User: How can a small protein grip a long, mostly helical surface where greasy side chains lie among charged and polar ones? The target is annotated as 39S ribosomal protein L52, mitochondrial, from Gammaproteobacteria, and the binder is a 78-residue minibinder.

Target: MIIKTFNRSLTASFFIARVGNVGKPMWKPYTANNSYMVISEQPDIDFQRVKIAYESGAFKPYTFGTCQPFIRLRDVVKVVACCGDINERHLKQVALLESYLEQEQKKLDKQRILLKEMQKAIFSNR

Starting binder: NVDEAIDLILSALLSYFRETDELLKRLRERAAEEGGSDEIVRIAEIKFRRKRQRIFRRAIKRISRIIMKDAAASRASQ

A model of the two together, with the target as the first chain:
Amino acid sequence: MIIKTFNRSLTASFFIARVGNVGKPMWKPYTANNSYMVISEQPDIDFQRVKIAYESGAFKPYTFGTCQPFIRLRDVVKVVACCGDINERHLKQVALLESYLEQEQKKLDKQRILLKEMQKAIFSNR
Amino acid sequence: NVDEAIDLILSALLSYFRETDELLKRLRERAAEEGGSDEIVRIAEIKFRRKRQRIFRRAIKRISRIIMKDAAASRASQ
Repeated sequence: MIIKTFNRSLTASFFIARVGNVGKPMWKPYTANNSYMVISEQPDIDFQRVKIAYESGAFKPYTFGTCQPFIRLRDVVKVVACCGDINERHLKQVALLESYLEQEQKKLDKQRILLKEMQKAIFSNR
Repeated sequence: NVDEAIDLILSALLSYFRETDELLKRLRERAAEEGGSDEIVRIAEIKFRRKRQRIFRRAIKRISRIIMKDAAASRASQ
């Protein structure tokens, strides 16, 4: 995969956060200045590789600043170089866990909505 | 061993989910028998699901660290 500074003239496969949640992969950029562009022939696989690097904390040693953390392009390239050695079976295991977490979040959101509706009904009877 | 460590974490997670699902089922049954408040049961379910989310996120981070360490070791040995 090829990593570049943001350029509106280029089409990226996905993006990596430069500022804030440093190293987080994203399908859409926050803003032009806060994202690195990724060009990949295997975007779904490479996205998951970067996601695992992000979740592992691999970008933390290269992160500058305390109030608004950021990372330099050359340091992103160093971390991403290691991602290519991630076993495909492990990519699938993490992806499966992430899908279960997403399902659990949906259930939690639904329960919170139902609780708020229940509380409104109680207060309406007073 | 990387695969064994990952399998252990996954097995523990599945066991925890099975146990907490059973606890929620018993909570609902007890509340129904005693005429308990649906609100109290709903609050308990929210608390259980929040805790499951935290554990699940921690498991993902732990597994990701194991995977990255293995990938780094493989790269160094080339």

Expert: It has to cover nonpolar surface while leaving polar groups with a partner or access to water. Every structure and outcome here is computed, and none is measured. Each candidate carries mutations in the baseline, the best binder so far.

User: What does R50Y do, in the binder's second helix?

Expert: R50 rests against target L108, near the like charge of R112. The ranking is essentially unchanged, so the baseline stays. Tyrosine only grazes L108, and lost packing may offset any relief from repulsion.

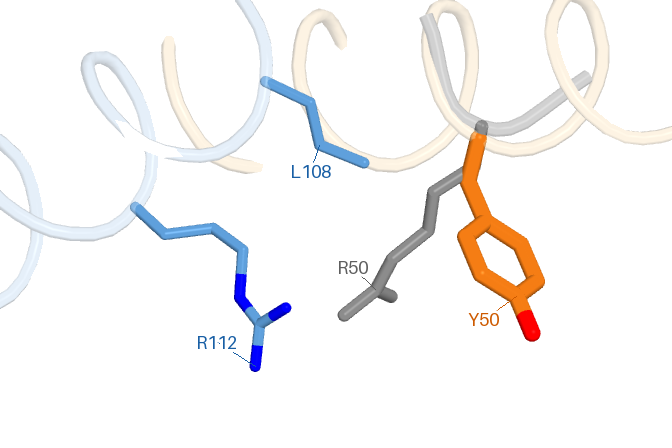
R50Y beside target L108 and R112, with the old side chain gray, the new one orange and target residues blue. Only one of the repeated predictions is pictured each time, with dashes for its possible hydrogen bonds; the text goes by what most predictions agree on, which may be fewer bonds.

User: And D38Q?

Expert: D38 lies against target M118. The mutation is predicted to be tolerated, without gain, and is not kept. Glutamine touches the same methionine, suggesting that this contact needs no negative charge.

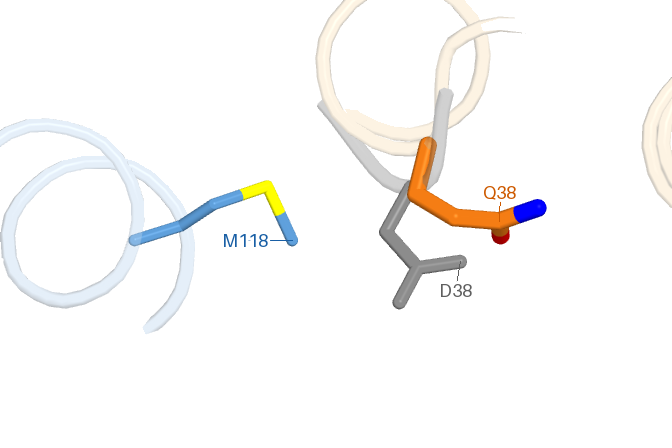
D38Q beside target M118.

User: What about E45M?

Expert: E45 only brushes target Q111. This candidate ranks level with the baseline, which stands. Methionine settles against Q111, but perhaps gains little from covering a polar side chain.

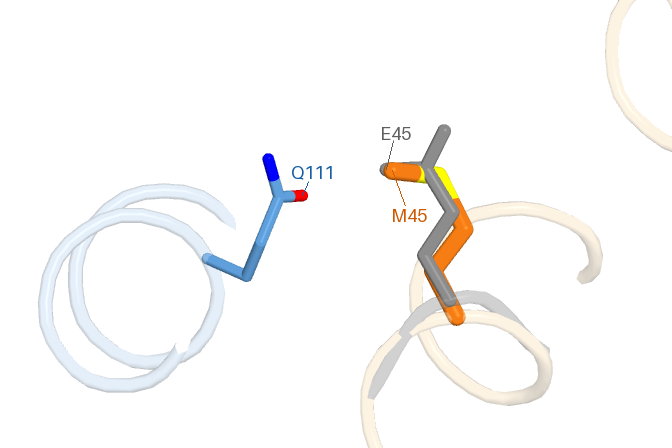
E45M beside target Q111.

User: How does I63M fare?

Expert: I63, on the second helix, scarcely reaches target V94 and L97. The modelled interaction gets stronger, and this becomes the baseline. Methionine packs against both residues and target Q93, probably because its longer, unbranched chain spans a gap. On the binder's first helix, I6 also gains contact with target Q93, while D7 forms a hydrogen bond to it and a salt bridge to target R89.

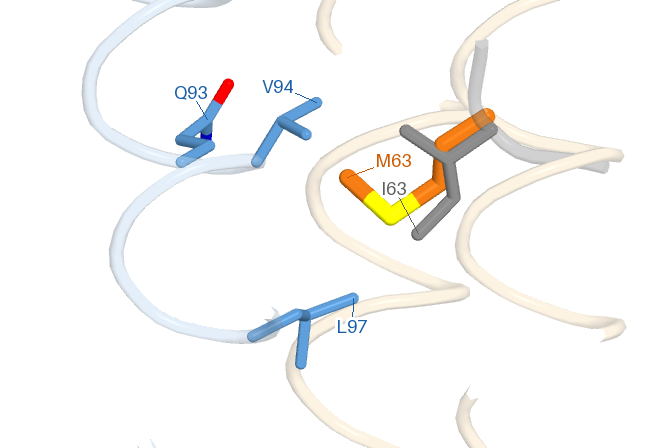
I63M with target Q93, V94 and L97.

User: What happens with F56Q, K69D and A71Q together?

Expert: F56 contacts target L97 and Y100, K69 has no steady partner, and A71 meets target D85 and I86. The combination ranks worse and is dropped. Q56 hydrogen-bonds to the target's Y100 backbone and touches L101, D69 stays unengaged, and Q71 keeps only target I86. Lost aromatic packing or altered charge could contribute, but neither is isolated.

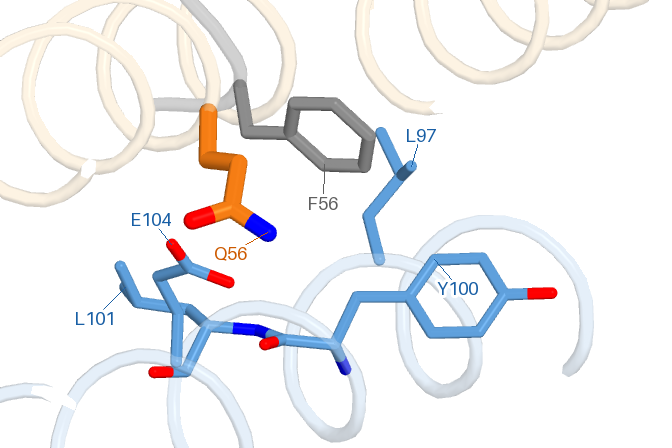
F56Q with target L97, Y100, L101 and E104.

User: And L10Y, R52H and I67N?

Expert: L10 sits against target Q93, L96 and L97, R52 forms a salt bridge with target E104, and I67 contacts target I52, I86 and H90. The modelled interface deteriorates, so the baseline holds. Y10 keeps its partners, but H52 loses the bridge. N67 gives up target I52, retains I86 and hydrogen-bonds to H90. The missing charge pair and reduced nonpolar packing are both plausible causes.

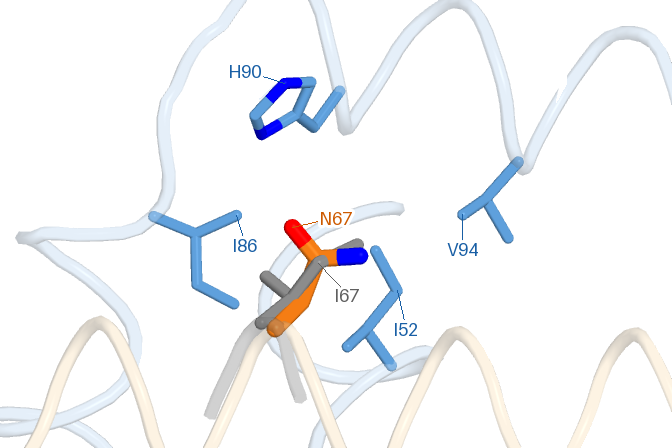
I67N with target I52, I86, H90 and V94.

User: What does R52Y do alone?

Expert: It replaces the arginine paired with target E104. The calculation strongly disfavors it, and R52 stays. Tyrosine lies against the glutamate but offers no positive charge. Since histidine also loses this salt bridge, the charge pair looks important.

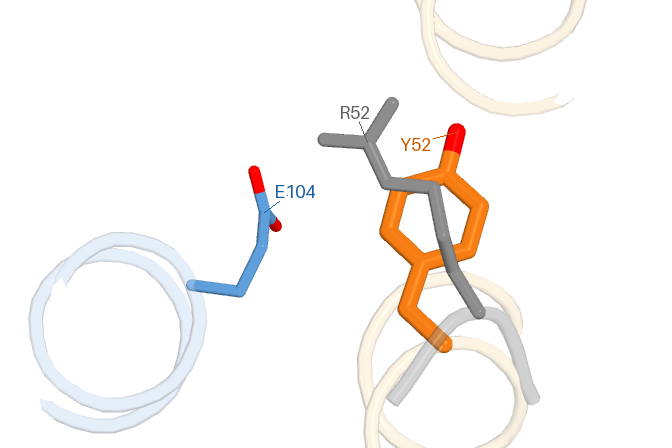
R52Y beside target E104.

User: How about I46V?

Expert: I46 nestles among target L108, Q111, R112 and L115. With valine the modelled interaction gets weaker, and the candidate is set aside. The shorter side chain reaches only L108 and Q111, and binder R42 loses its hold on target Q111 and L115. That local loosening may explain the decline.

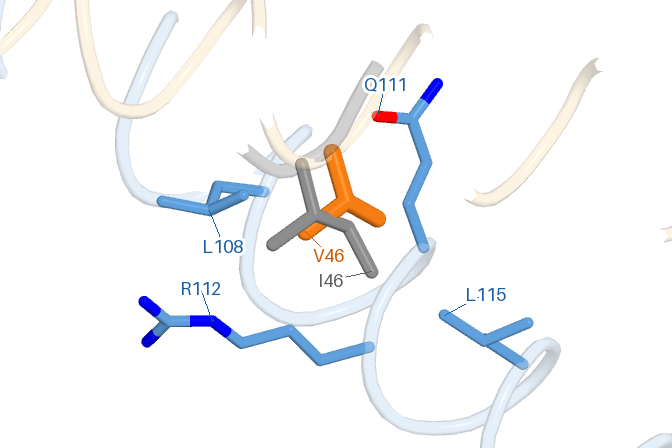
I46V with target L108, Q111, R112 and L115.

User: And L10M, on the first helix?

Expert: L10 covers target Q93, L96 and L97. The ranking hardly moves, so leucine remains. Methionine keeps Q93 and L97, suggesting that the L96 contact is dispensable.

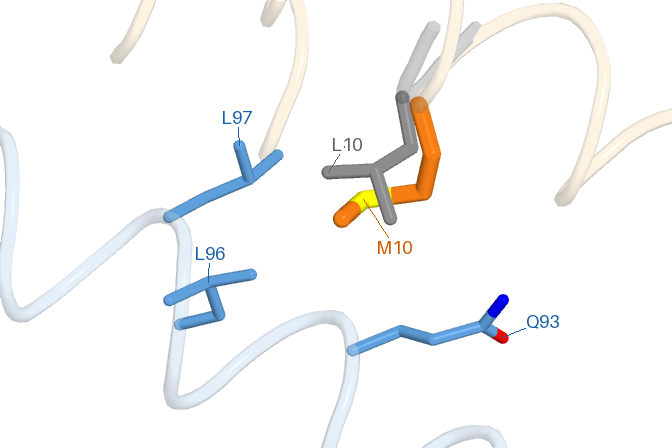
L10M with target Q93, L96 and L97.

User: What comes of Q53Y?

Expert: Q53 touches target L101 and hydrogen-bonds to Q105. Tyrosine is predicted to be tolerated, but is not adopted. Its ring lies along target L101, E104 and Q105, so broader packing may make up for the lost hydrogen bond.

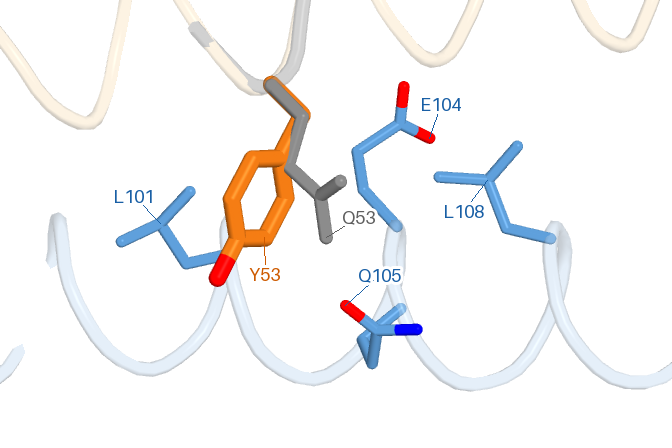
Q53Y with target L101, E104, Q105 and L108.

User: What about E45K, D70G and R75Q?

Expert: In this baseline E45 rests on target Q111, and D70 skims target H90. R75 contacts target A81 and C82, with a hydrogen bond to the A81 backbone. The set is disfavored by the calculation and discarded. K45 and Q75 make only glancing contacts, and G70 has no steady one. Losing the arginine's grip could matter, as could glycine's tendency to destabilize helices.

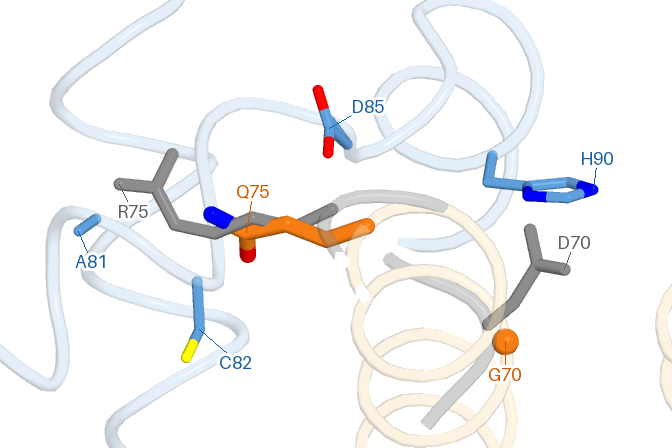
R75Q and D70G with target A81, C82, D85 and H90.

User: And E45N, S64Y and M68Q?

Expert: E45 meets target Q111, S64 meets target I52, E55 and S56, and M68 lies among target I52, A53, S56 and I86. This candidate ranks worse and is not kept. N45 hydrogen-bonds to target Q111, and Y64 adds target V94 and a hydrogen bond to E98. Q68, however, trades target I52 and I86 for A58. The new hydrogen bonds may not repay that lost hydrophobic contact, though the mutations cannot be separated.

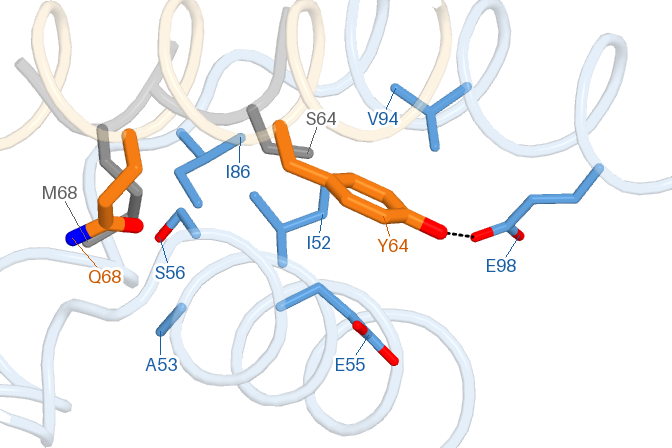
M68Q and S64Y with target I52, A53, E55, S56, I86, V94 and E98.

User: How do E45T, S64N and R75K fare?

Expert: The old residues touch target Q111, the I52/E55/S56 patch and A81/C82, respectively. The modelled interface is about as good as before, leaving the baseline in place. T45 grazes target Q111, N64 keeps target I52 and S56, and K75 keeps target A81 and C82 with a backbone-mediated hydrogen bond to D85. Similar chemistry at 64 and 75 probably preserves enough contact.

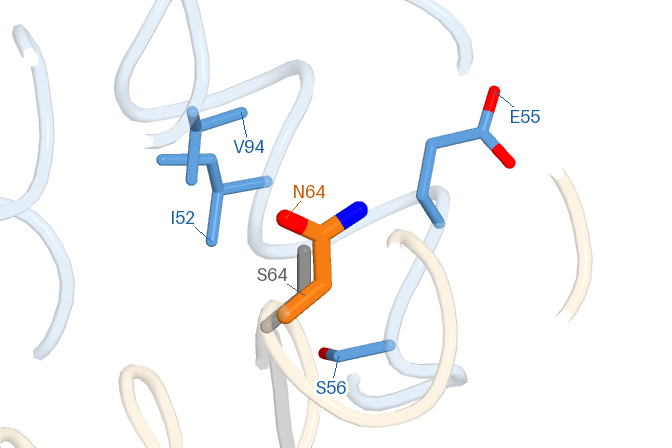
S64N with target I52, E55, S56 and V94.

User: What of D3R, I46T and I60L?

Expert: D3 pairs with target R89 and hydrogen-bonds to H90. I46 contacts target L108, Q111, R112 and L115, and I60 meets target L97 and E98. Together the mutations rank about even and are not carried forward. R3 faces the like charge of target R89, T46 hydrogen-bonds to target Q111, and L60 adds target E55. Gains may balance losses, so isoleucine at 46 is not required in every context.

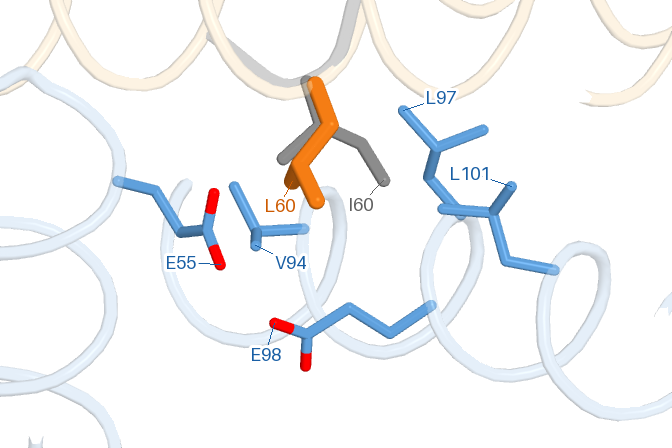
I60L with target E55, V94, L97, E98 and L101.

User: And L13A, I43K and R57K?

Expert: L13 touches target L97, I43 target L115, and R57 target L101. The modelled interface improves, and all three join the baseline. A13 now hardly reaches target L97, K43 has no steady partner, and K57 keeps target L101. Those contacts do not explain the gain. A subtle repositioning might, since binder F56 and I60 pick up target L101 and binder F17 reaches target E104, but no single mutation can be credited.

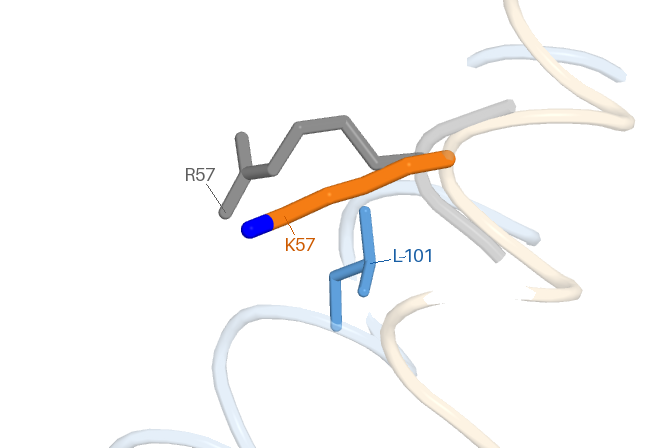
R57K beside target L101.

User: What happens with A32R, R42L and F56Q?

Expert: A32 has no lasting contact, R42 brushes target L114 and M118, and F56 covers target L97, Y100 and L101. The calculation shows no clear preference, so the baseline stays. R32 remains unengaged, L42 packs against target Q111, L114 and L115, and Q56 keeps only target L101. The leucine may compensate for the missing ring.

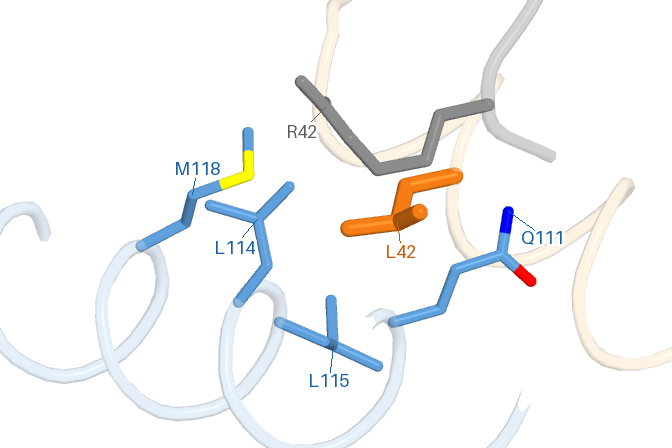
R42L with target Q111, L114, L115 and M118.

User: How about E39A?

Expert: E39 has no steady target partner in this baseline. Predicted binding is about the same, and the mutation is not retained. Alanine makes no regular contact either, which probably explains the indifference.

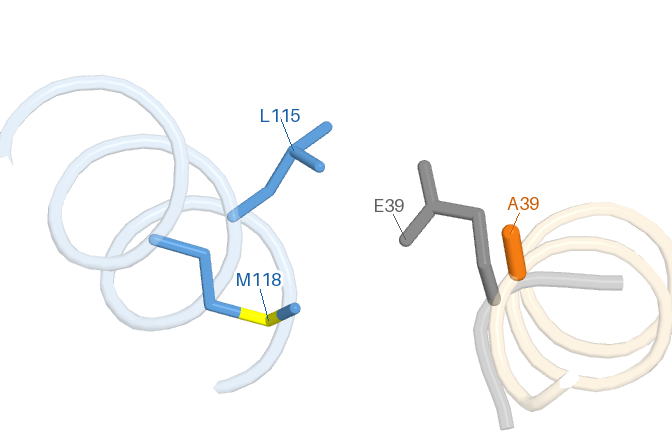
E39A with target L115 and M118.

User: And A71Q alone?

Expert: A71 sits against target D85 and I86. The mutation is predicted to be tolerated, without displacing the baseline. Glutamine keeps both partners, so there seems to be room for it. This hints that A71Q alone does not explain the setback with F56Q and K69D, although the baseline differs.

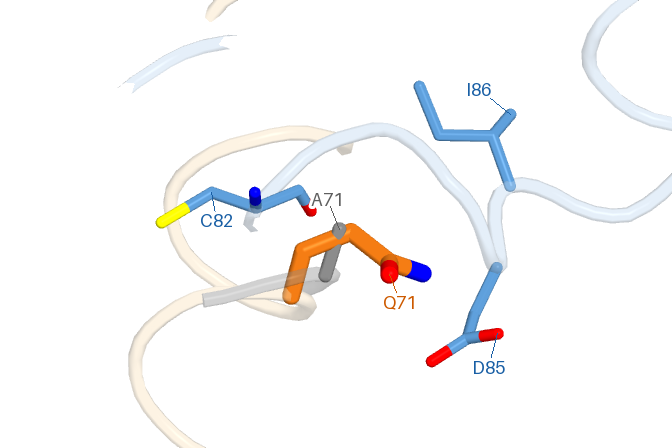
A71Q with target C82, D85 and I86.

User: What do Q53E, I60Q and M63V do?

Expert: Q53 engages target L101 and Q105, I60 spans target E55, L97, E98 and L101, and M63 covers target Q93, V94 and L97. The modelled interaction gets much weaker, and the candidate is rejected. E53 holds target Q105 but loses L101. Q60 touches target E55 and hydrogen-bonds to E98 but leaves both leucines, while V63 merely grazes target V94. Their combined retreat from the hydrophobic center is the likely cause.

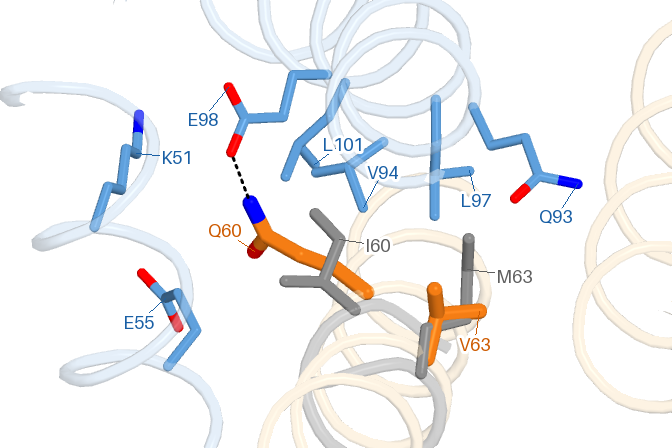
I60Q and M63V with target K51, E55, Q93, V94, L97, E98 and L101.

User: Which design is best overall?

Expert: The one carrying I63M together with L13A, I43K and R57K. It ranks far better than the start, and its interface is confidently predicted.

Final binder: NVDEAIDLILSAALSYFRETDELLKRLRERAAEEGGSDEIVRKAEIKFRRKRQRIFKRAIKRMSRIIMKDAAASRASQ

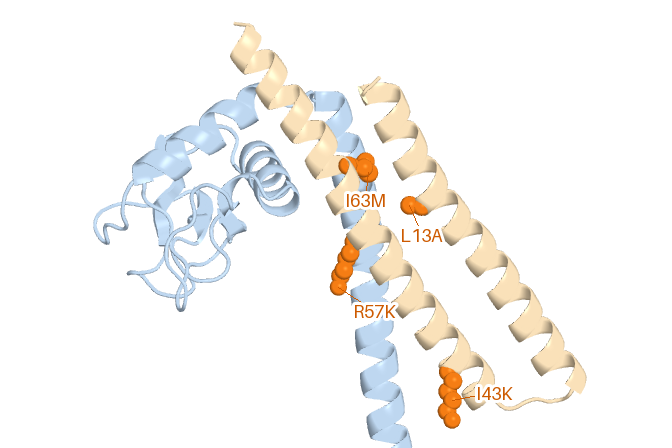
The final complex, with the target pale blue, the binder pale orange and side chains that differ from the start as orange spheres.

User: So what does this target want from a binder?

Expert: The predictions favor nonpolar side chains that reach target V94, L97 and L101. Methionine at binder position 63 has the clearest support, alongside isoleucine or possibly leucine at 60. Binder F56 extends this patch, though it is replaceable in one combination. Hydrophobic residues at 67 and 68 appear to suit target I52 and I86, judging only from grouped mutations.

Among polar contacts, the calculation most clearly favors arginine at binder position 52, opposite target E104. Arginine or lysine at 75 appears to suit the area around target A81 and D85. Binder D3 and D7 pair with target R89, although D3 can change in combination, and binder positions 38, 39, 45, 50, 53 and 71 each tolerate a substitution.

The predictions argue against removing the charge at 52, trimming 46 to valine on its own, or pairing a polar residue at 60 with a short one at 63. An added hydrogen bond is not a dependable substitute for the nonpolar packing it displaces.